Student: The target is the alkaline proteinase inhibitor from Yersinia ruckeri.

Target sequence: SSLVLPKVGDLSGQWQLQLNVSGAKICDIELKNTPITPDLIWHASGDTDCLSQLLGSAPQGWRPTPDGIMLTDETGSAVAFFERAQNGYENTLPDDAGVIVLRRVQE

Starting nanobody binder: EVQLVESGGGLVQPGRSLTLSCAASGSIVSYPYMGWYRQAPGKQRELVAAIVAGGTYYADSVKGRFTISRDNAKNSIYLQMNSLRPEDTALYYCARSGLYRGNNLYWGQGTQVTVSS

Structure prediction before any mutation:
């Protein structure tokens, strides 16, 4: 079956990243509606130090995929992928080491 | 792409200590998940310890005895193994994962730890 590609406007906005353990730092990230590469990559920005510590590098771009959200560098190379899940988007780490959750900031 | 080489294994008596090292051929900054796994003959590979986004995880069987650490400047992770027991005998692997699609672990070749009297 096919998945519907989410629209950029539906996913843009203020988000937070957090490893799902008690006391984990919350990193703010904005998924912008402004393209880096038309129709392929959009700007992302946020707390660079927090994001670098959590993800290995601070993403500068993003794009929707049929099954999730890809955070990227400025060239579109993958930094982190988050699958669609019940409470937002998730990256499940190997062997029960945890889940990094990408969820919208509640307004 | 980034290769992992484990070292520091050997034959030791019970109650002794070893430090395992895992050297990467390039920067490990892009790998937020790194860890140590082990596989004894005839058994499934199991997670021993992991460093994830500033947190550490340990298998129950090694808590209090093993300590994982990470040094990004040296592109290395370490496993300090204290109070070794015969059941810690295994081939120990360093592993890394990006945060890409799926659980994509990349493994080193392993270093043998044998705990015997």
């Amino acid at each position: 079956s096919s998945l519907v590609l989410p629209k950029v406007g539906d996913l843009s906005g203020q988000w937070q990243l957090q490893l799902n353990v008690s006391g984990a730092k919350i990193c703010d990230i904005e998924l912008k509606n402004t393209p880096i590469t038309p129709d392929l990559i959009w700007h992302a920005s946020g707390d660079t130090d927090c994001l670098s510590q959590l993800l290995g590098s601070a993403p500068q771009g993003w794009r929707p995929t049929p099954d999730g959200i890809m955070l990227t560098d400025e060239t579109g190379s993958a930094v982190a992928f988050f699958e669609r899940a019940q409470n937002g988007y998730e990256n499940t780490l190997p062997d029960d080491a945890g889940v990094i959750v990408l969820r919208r900031v509640q307004e | 792409e980034v290769q992992l080489v484990e070292s520091g294994g050997g034959l030791v008596q019970p109650g002794r200590s070893l430090t395992l090292s895992c050297a990467a051929s390039g920067s490990i900054v892009s790998y937020p998940y790194m860890g140590w796994y082990r596989q004894a003959p005839g058994k499934q590979r199991e997670l021993v310890a992991a460093i994830v986004a500033g947190g550490t995880y340990y298998a129950d069987s090694v808590k209090g005895r093993f300590t994982i650490s990470r040094d990004n400047a040296k592109n290395s992770i370490y496993l300090q193994m204290n109070s070794l027991r015969p059941e810690d005998t295994a081939l120990y692997y360093c592993a890394r994962s990006g945060l890409y699609r799926g659980n994509n672990l990349y493994w080193g070749q392993g270093t043998q730890v044998t705990v015997s009297s």

Tutor: Every structure and every change in binding discussed here is predicted, not measured.

Student: Would the Y33A variant be a stronger or a weaker candidate for binding the target?

Tutor: Weaker, the prediction suggests. Binder Y33, in CDR1, rests against target P94 and A97. Alanine removes the ring, and the variant finds no reliable binding position, so that ring probably helps seat the binder.

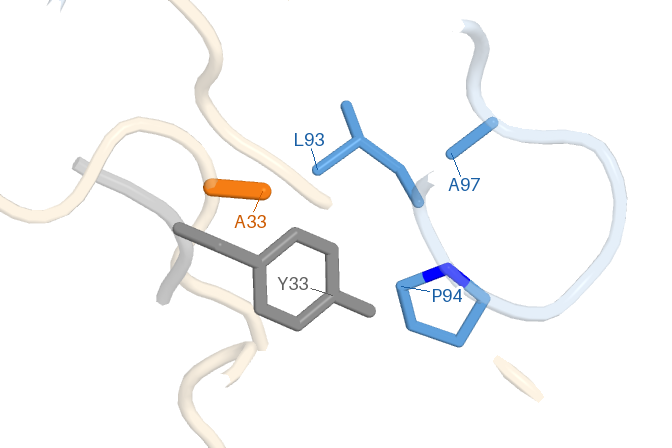
Y33A beside target L93, P94 and A97, with the old side chain gray, the new one orange and target residues blue. Throughout, dashed lines are the polar contacts of just the one model drawn; the text counts only contacts that most of the models share.

Student: Were the binder to carry V29F/S30G, how would it fare relative to the running best?

Tutor: It is predicted to fare worse. Both original CDR1 residues only graze target G56, and the variant cannot be placed with confidence. Such faint contacts do not explain the loss.

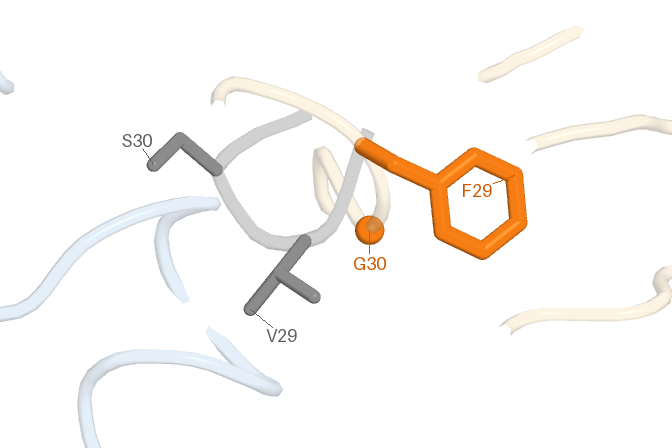
V29F/S30G, with the old binder laid onto the new pose and no target residue close enough to draw.

Student: Is the P32I/M34A/Y57N version a better binder than the running best?

Tutor: No, they are predicted to be on par, so the starting design stays. In CDR1, isoleucine keeps proline's contact with target L55 and adds L93 and I100, while binder positions 34 and 57 make no lasting contact either way. The binder shifts, gaining hydrogen bonds to target Q53 but losing packing on D95 and A97, which may cancel out.

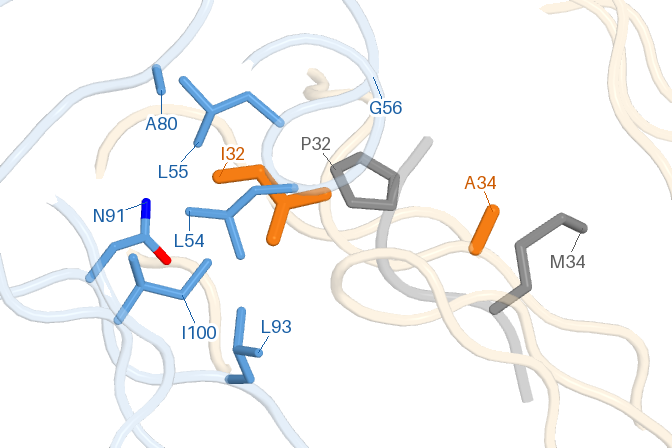
P32I/M34A, with target residues including L55, L93 and I100.

Student: Suppose someone swaps in G55Y/Y57K/R101P. Is that an upgrade for binding?

Tutor: Yes, a large predicted upgrade, and it becomes the running best. Two idle CDR2 positions now engage. Binder Y55 lies against target L19, V21 and A24 and hydrogen-bonds to the K25 backbone. Binder K57 touches target D96 and A97 and bonds to the D96 backbone. In CDR3, proline gives up arginine's salt bridge to target D67 but still meets F81. Covering a hydrophobic patch and placing lysine by an acidic loop plausibly help, though no change can take sole credit.

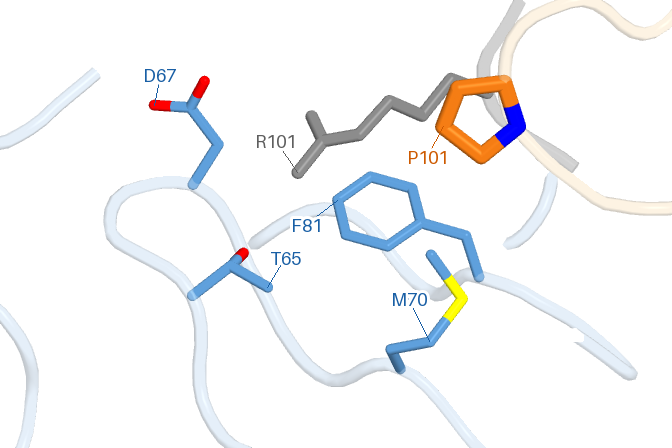
R101P with target T65, D67, M70 and F81.

Student: Does Y55M hurt or help binding?

Tutor: It hurts, by prediction. Methionine touches target V21, G23 and A24, but loses tyrosine's contact with L19 and its bond to K25. A flexible chain probably covers this patch less well than a broad ring.

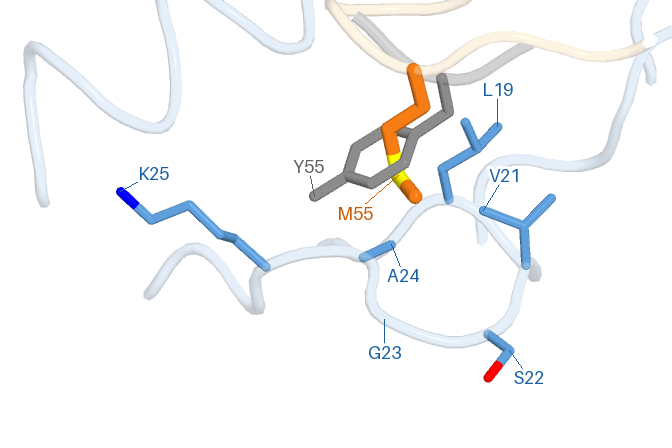
Y55M with target L19, V21, G23, A24 and K25.

Student: What would you expect if P101L/N103L/L105I were applied to the binder?

Tutor: Expect weaker binding. In CDR3, position 101 still meets target F81, position 105 still meets target P94, and position 103 still has no stable partner. Binder Y100 even gains packing, so the contacts leave this decline unexplained.

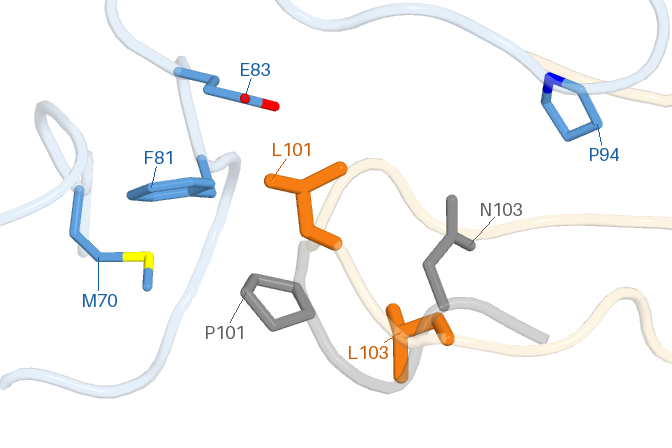
P101L/N103L with target M70, F81, E83 and P94.

Student: Would Y100G make a stronger or a weaker candidate?

Tutor: Stronger, as modeled, and the change is carried forward. The CDR3 tyrosine leans on target A78, whereas glycine only brushes A78 and F81. Less contact cannot itself explain the gain; perhaps glycine's flexible backbone lets its neighbors settle more comfortably.

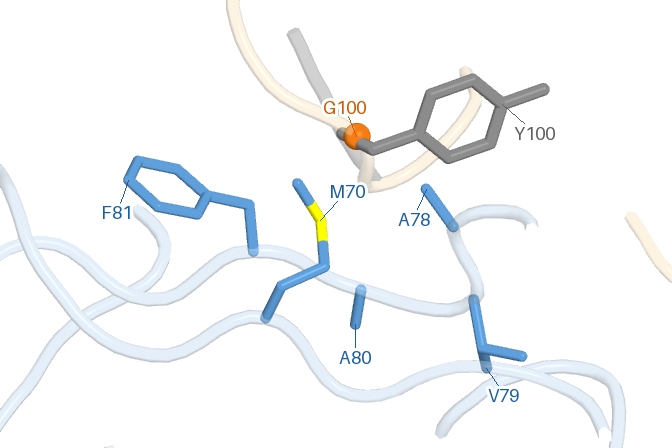
Y100G with target A78, V79, A80 and F81.

Student: How would a binder carrying A53Q/Y55I fare against the running best?

Tutor: Far worse, according to the prediction. In CDR2, glutamine keeps alanine's contact with target L54 and adds target Q53. Isoleucine, however, reaches only target V21, where tyrosine also covers L19 and A24. That lost coverage is a plausible cause, though the larger, polar glutamine may contribute.

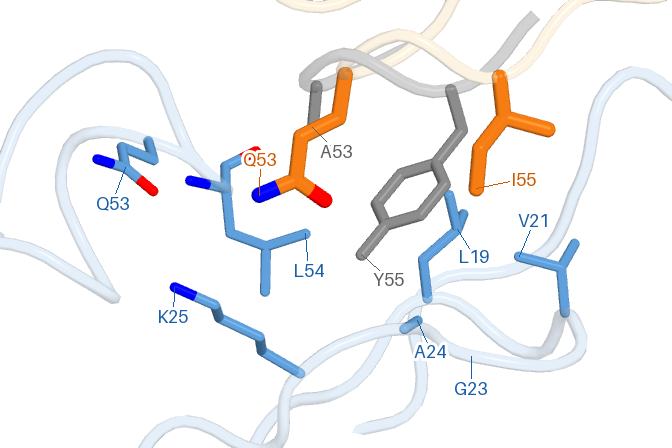
A53Q/Y55I with target L19, V21, A24, Q53 and L54.

Student: Is the P32V/S97L version the better binder?

Tutor: No, it is predicted to be poorer. Valine keeps target L54 and L55 but loses G56, and leucine in CDR3 meets target P94 just as serine does. Binder Y33 and Y55 also lose their contacts with target L93 and L19, respectively. The cost may therefore lie in disturbed packing elsewhere.

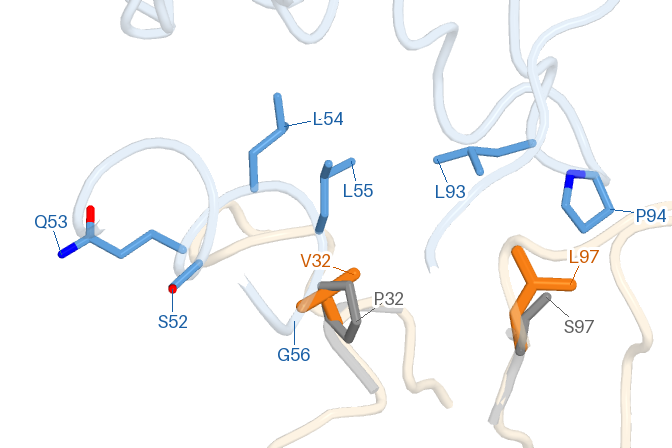
P32V/S97L with target L54, L55, G56 and P94.

Student: Would swapping in K57Q/L99I be an upgrade?

Tutor: No, a large predicted downgrade. Glutamine removes the positive charge and bonds to the backbone of target A97 instead of D96. In CDR3, isoleucine preserves the backbone hydrogen bonds to target F81 and N91, but trades packing on L55 for N91. Either the lost charge or isoleucine's earlier branching could be responsible.

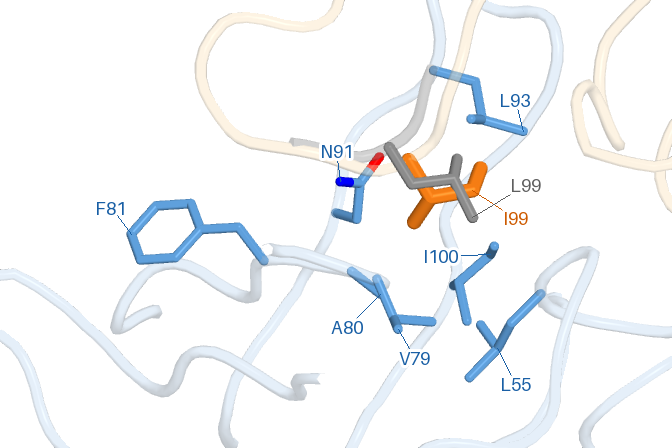
L99I with target L55, A80, F81, N91 and I100.

Student: Say whether V52I/S97F hurts or helps binding.

Tutor: It helps slightly in the prediction, and both changes join the running best. In CDR2, isoleucine keeps valine's contact with target L19 but loses L93. Phenylalanine spans target P94 and A97, where serine meets only P94. The added nonpolar cover may help, though the two effects cannot be separated.

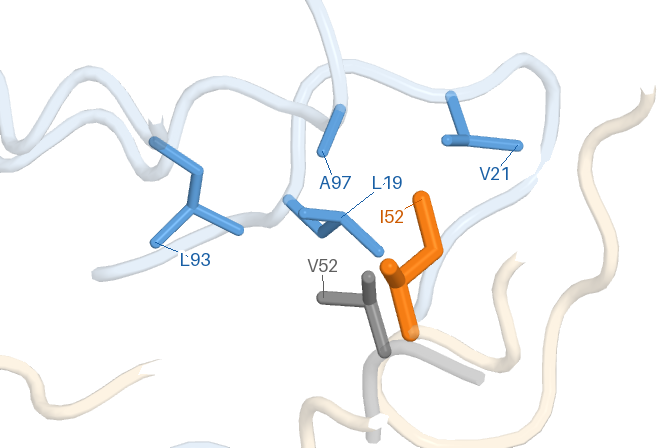
V52I with target L19, V21, L93 and A97.

Student: What should I expect from Y55K/F97W/P101W?

Tutor: Expect much weaker binding. Lysine keeps target V21 and bonds to the G23 backbone, but leaves L19 and A24. Binder W97 has the same partners as phenylalanine, while W101 keeps target F81 and loses M70. A new salt bridge from binder R45 to target D95 apparently cannot make up for the lost packing.

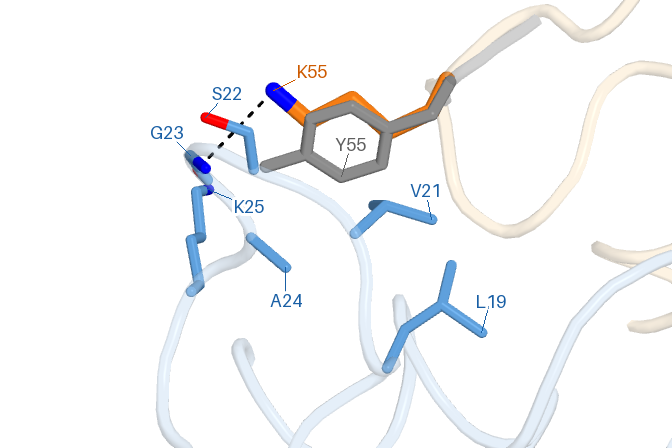
Y55K with target L19, V21, G23 and A24.

Student: Would S30N/Y55K/P101A be a stronger or a weaker candidate?

Tutor: Weaker, as computed. Binder position 30 touches target G56 with either side chain. Lysine again gives up target L19 and A24, and alanine keeps F81 but not M70. Thinner coverage of both hydrophobic patches is a reasonable explanation.

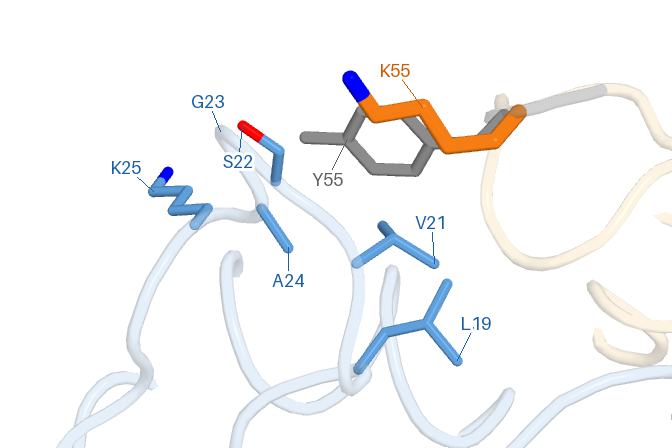
Y55K beside target L19, V21, A24 and K25.

Student: Were the binder to carry P32V alone, how would it fare?

Tutor: It is expected to be on par, and proline stays. Both small nonpolar residues sit against target L55 and G56. This casts suspicion on S97L in the earlier pair, although the surrounding design now differs.

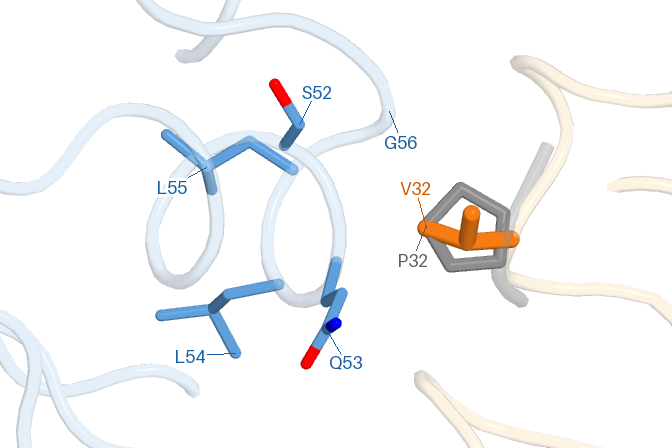
P32V with target L54, L55 and G56.

Student: Does the P32N/K57Y version bind better than the running best?

Tutor: No, its predicted binding is poorer. Asparagine exchanges packing on target L55 and G56 for a bond to the Q53 backbone. Tyrosine only skims target D95 and D96, losing lysine's hydrogen bond and its contact with A97. A polar group by a leucine and an uncharged ring by an acidic loop may both be poorer matches.

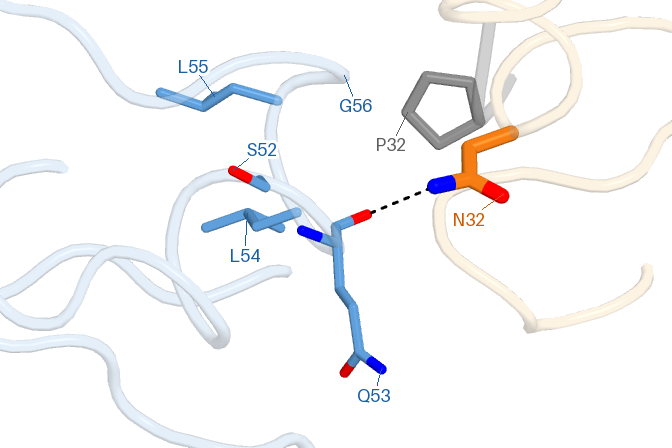
P32N with target Q53, L55 and G56.

Student: Suppose P101R/L105Y goes in. Is that an upgrade?

Tutor: No, a modeled downgrade. Arginine forms a salt bridge with target D67 and a hydrogen bond to T65, but loses M70. Tyrosine, unlike leucine, engages target P94 and D95. Meanwhile binder L47 and F97 both lose target A97. The new polar bonds may not repay the lost packing and the cost of shedding water.

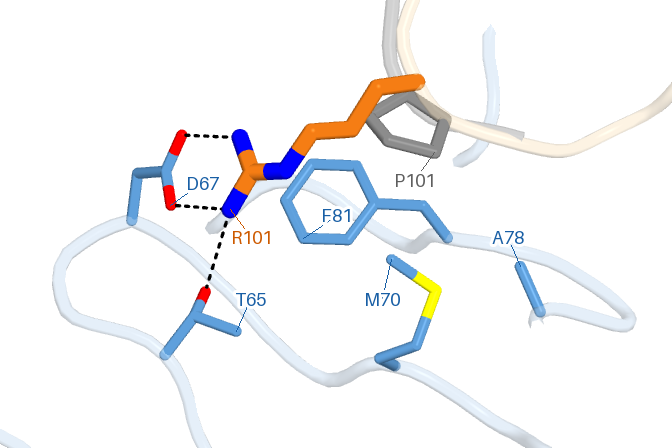
P101R with target T65, D67, M70 and F81.

Student: Does S30N/I52F/N103Y hurt or help?

Tutor: It hurts predicted binding. Asparagine still meets target G56, phenylalanine still meets L19, and tyrosine firms up a faint contact with P94. Binder A53 loses target L54, as it does in the other variant with S30N, but the contacts reveal no clear cause.

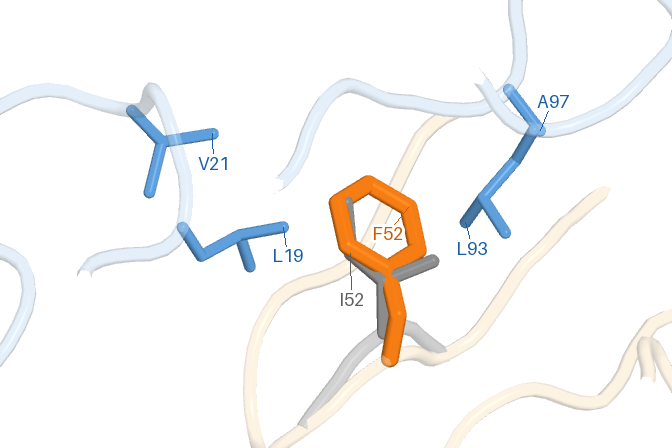
I52F with target L19, V21, L93 and A97.

Student: What would you expect if Y55V were applied?

Tutor: Expect weaker binding. Valine touches target L19 but misses V21 and A24, and binder K57 slips off target A97. As with methionine, being hydrophobic seems insufficient without the breadth to span the patch.

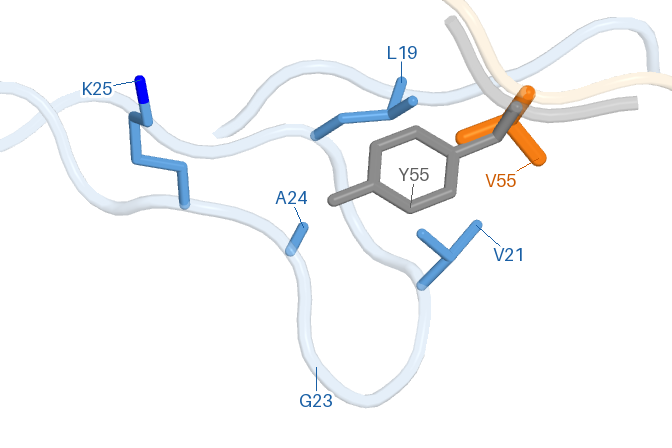
Y55V with target L19, V21 and A24.

Student: Would the Y33W variant be stronger or weaker?

Tutor: Weaker, the prediction indicates. In the running best, binder Y33 nestles against target L54, L93 and I100 and hydrogen-bonds to the L54 backbone. Tryptophan loses that bond and lies against target L93, P94 and A97 instead. Tyrosine's size and hydroxyl probably suit the site better.

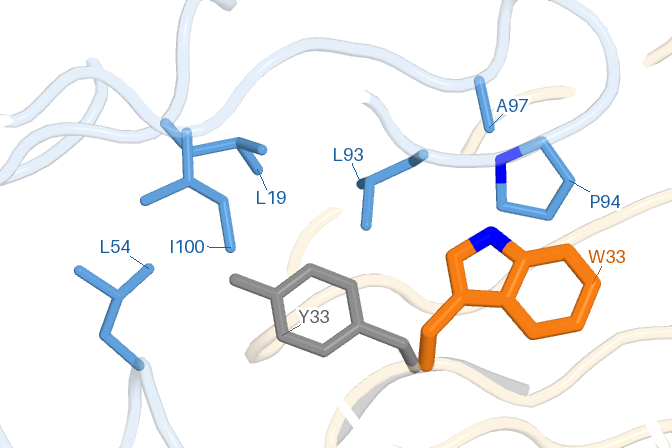
Y33W with target L54, L93, P94, A97 and I100.

Student: Which design comes out best overall?

Tutor: The one carrying V52I/G55Y/Y57K/S97F/Y100G/R101P. It is predicted to bind far better than the start, with a confidently modeled interface.

Its sequence: EVQLVESGGGLVQPGRSLTLSCAASGSIVSYPYMGWYRQAPGKQRELVAAIIAGYTKYADSVKGRFTISRDNAKNSIYLQMNSLRPEDTALYYCARFGLGPGNNLYWGQGTQVTVSS

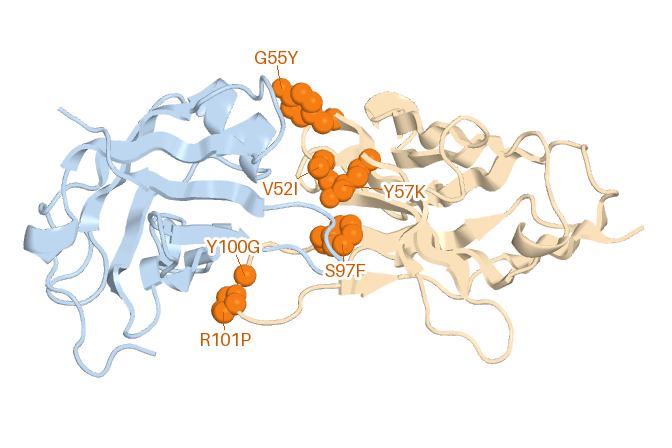
The whole final complex, with the target pale blue, the binder pale orange and side chains that differ from the start as orange spheres.

Student: So what does this target want from a binder?

Tutor: The predictions favor well-fitted hydrophobic packing, supported by hydrogen bonds to the target's backbone. Single changes give the clearest evidence: tyrosine at binder position 55 to span target L19, V21 and A24, tyrosine at 33 against target L54, L93 and I100, and glycine over tyrosine at binder position 100. Position 32 accepts proline or valine.

Grouped changes suggest, less firmly, lysine at binder position 57 by target D96, leucine at 99 reaching target L55, and proline at 101 against target M70 and F81. Binder I52 and F97 together add a little. Framework Y37 bonds to target D95, though no variant tests it.

The predictions argue against alanine or tryptophan at binder position 33, side chains at 55 that cover only part of the patch, and trading fitted packing for extra bulk or polar bonds.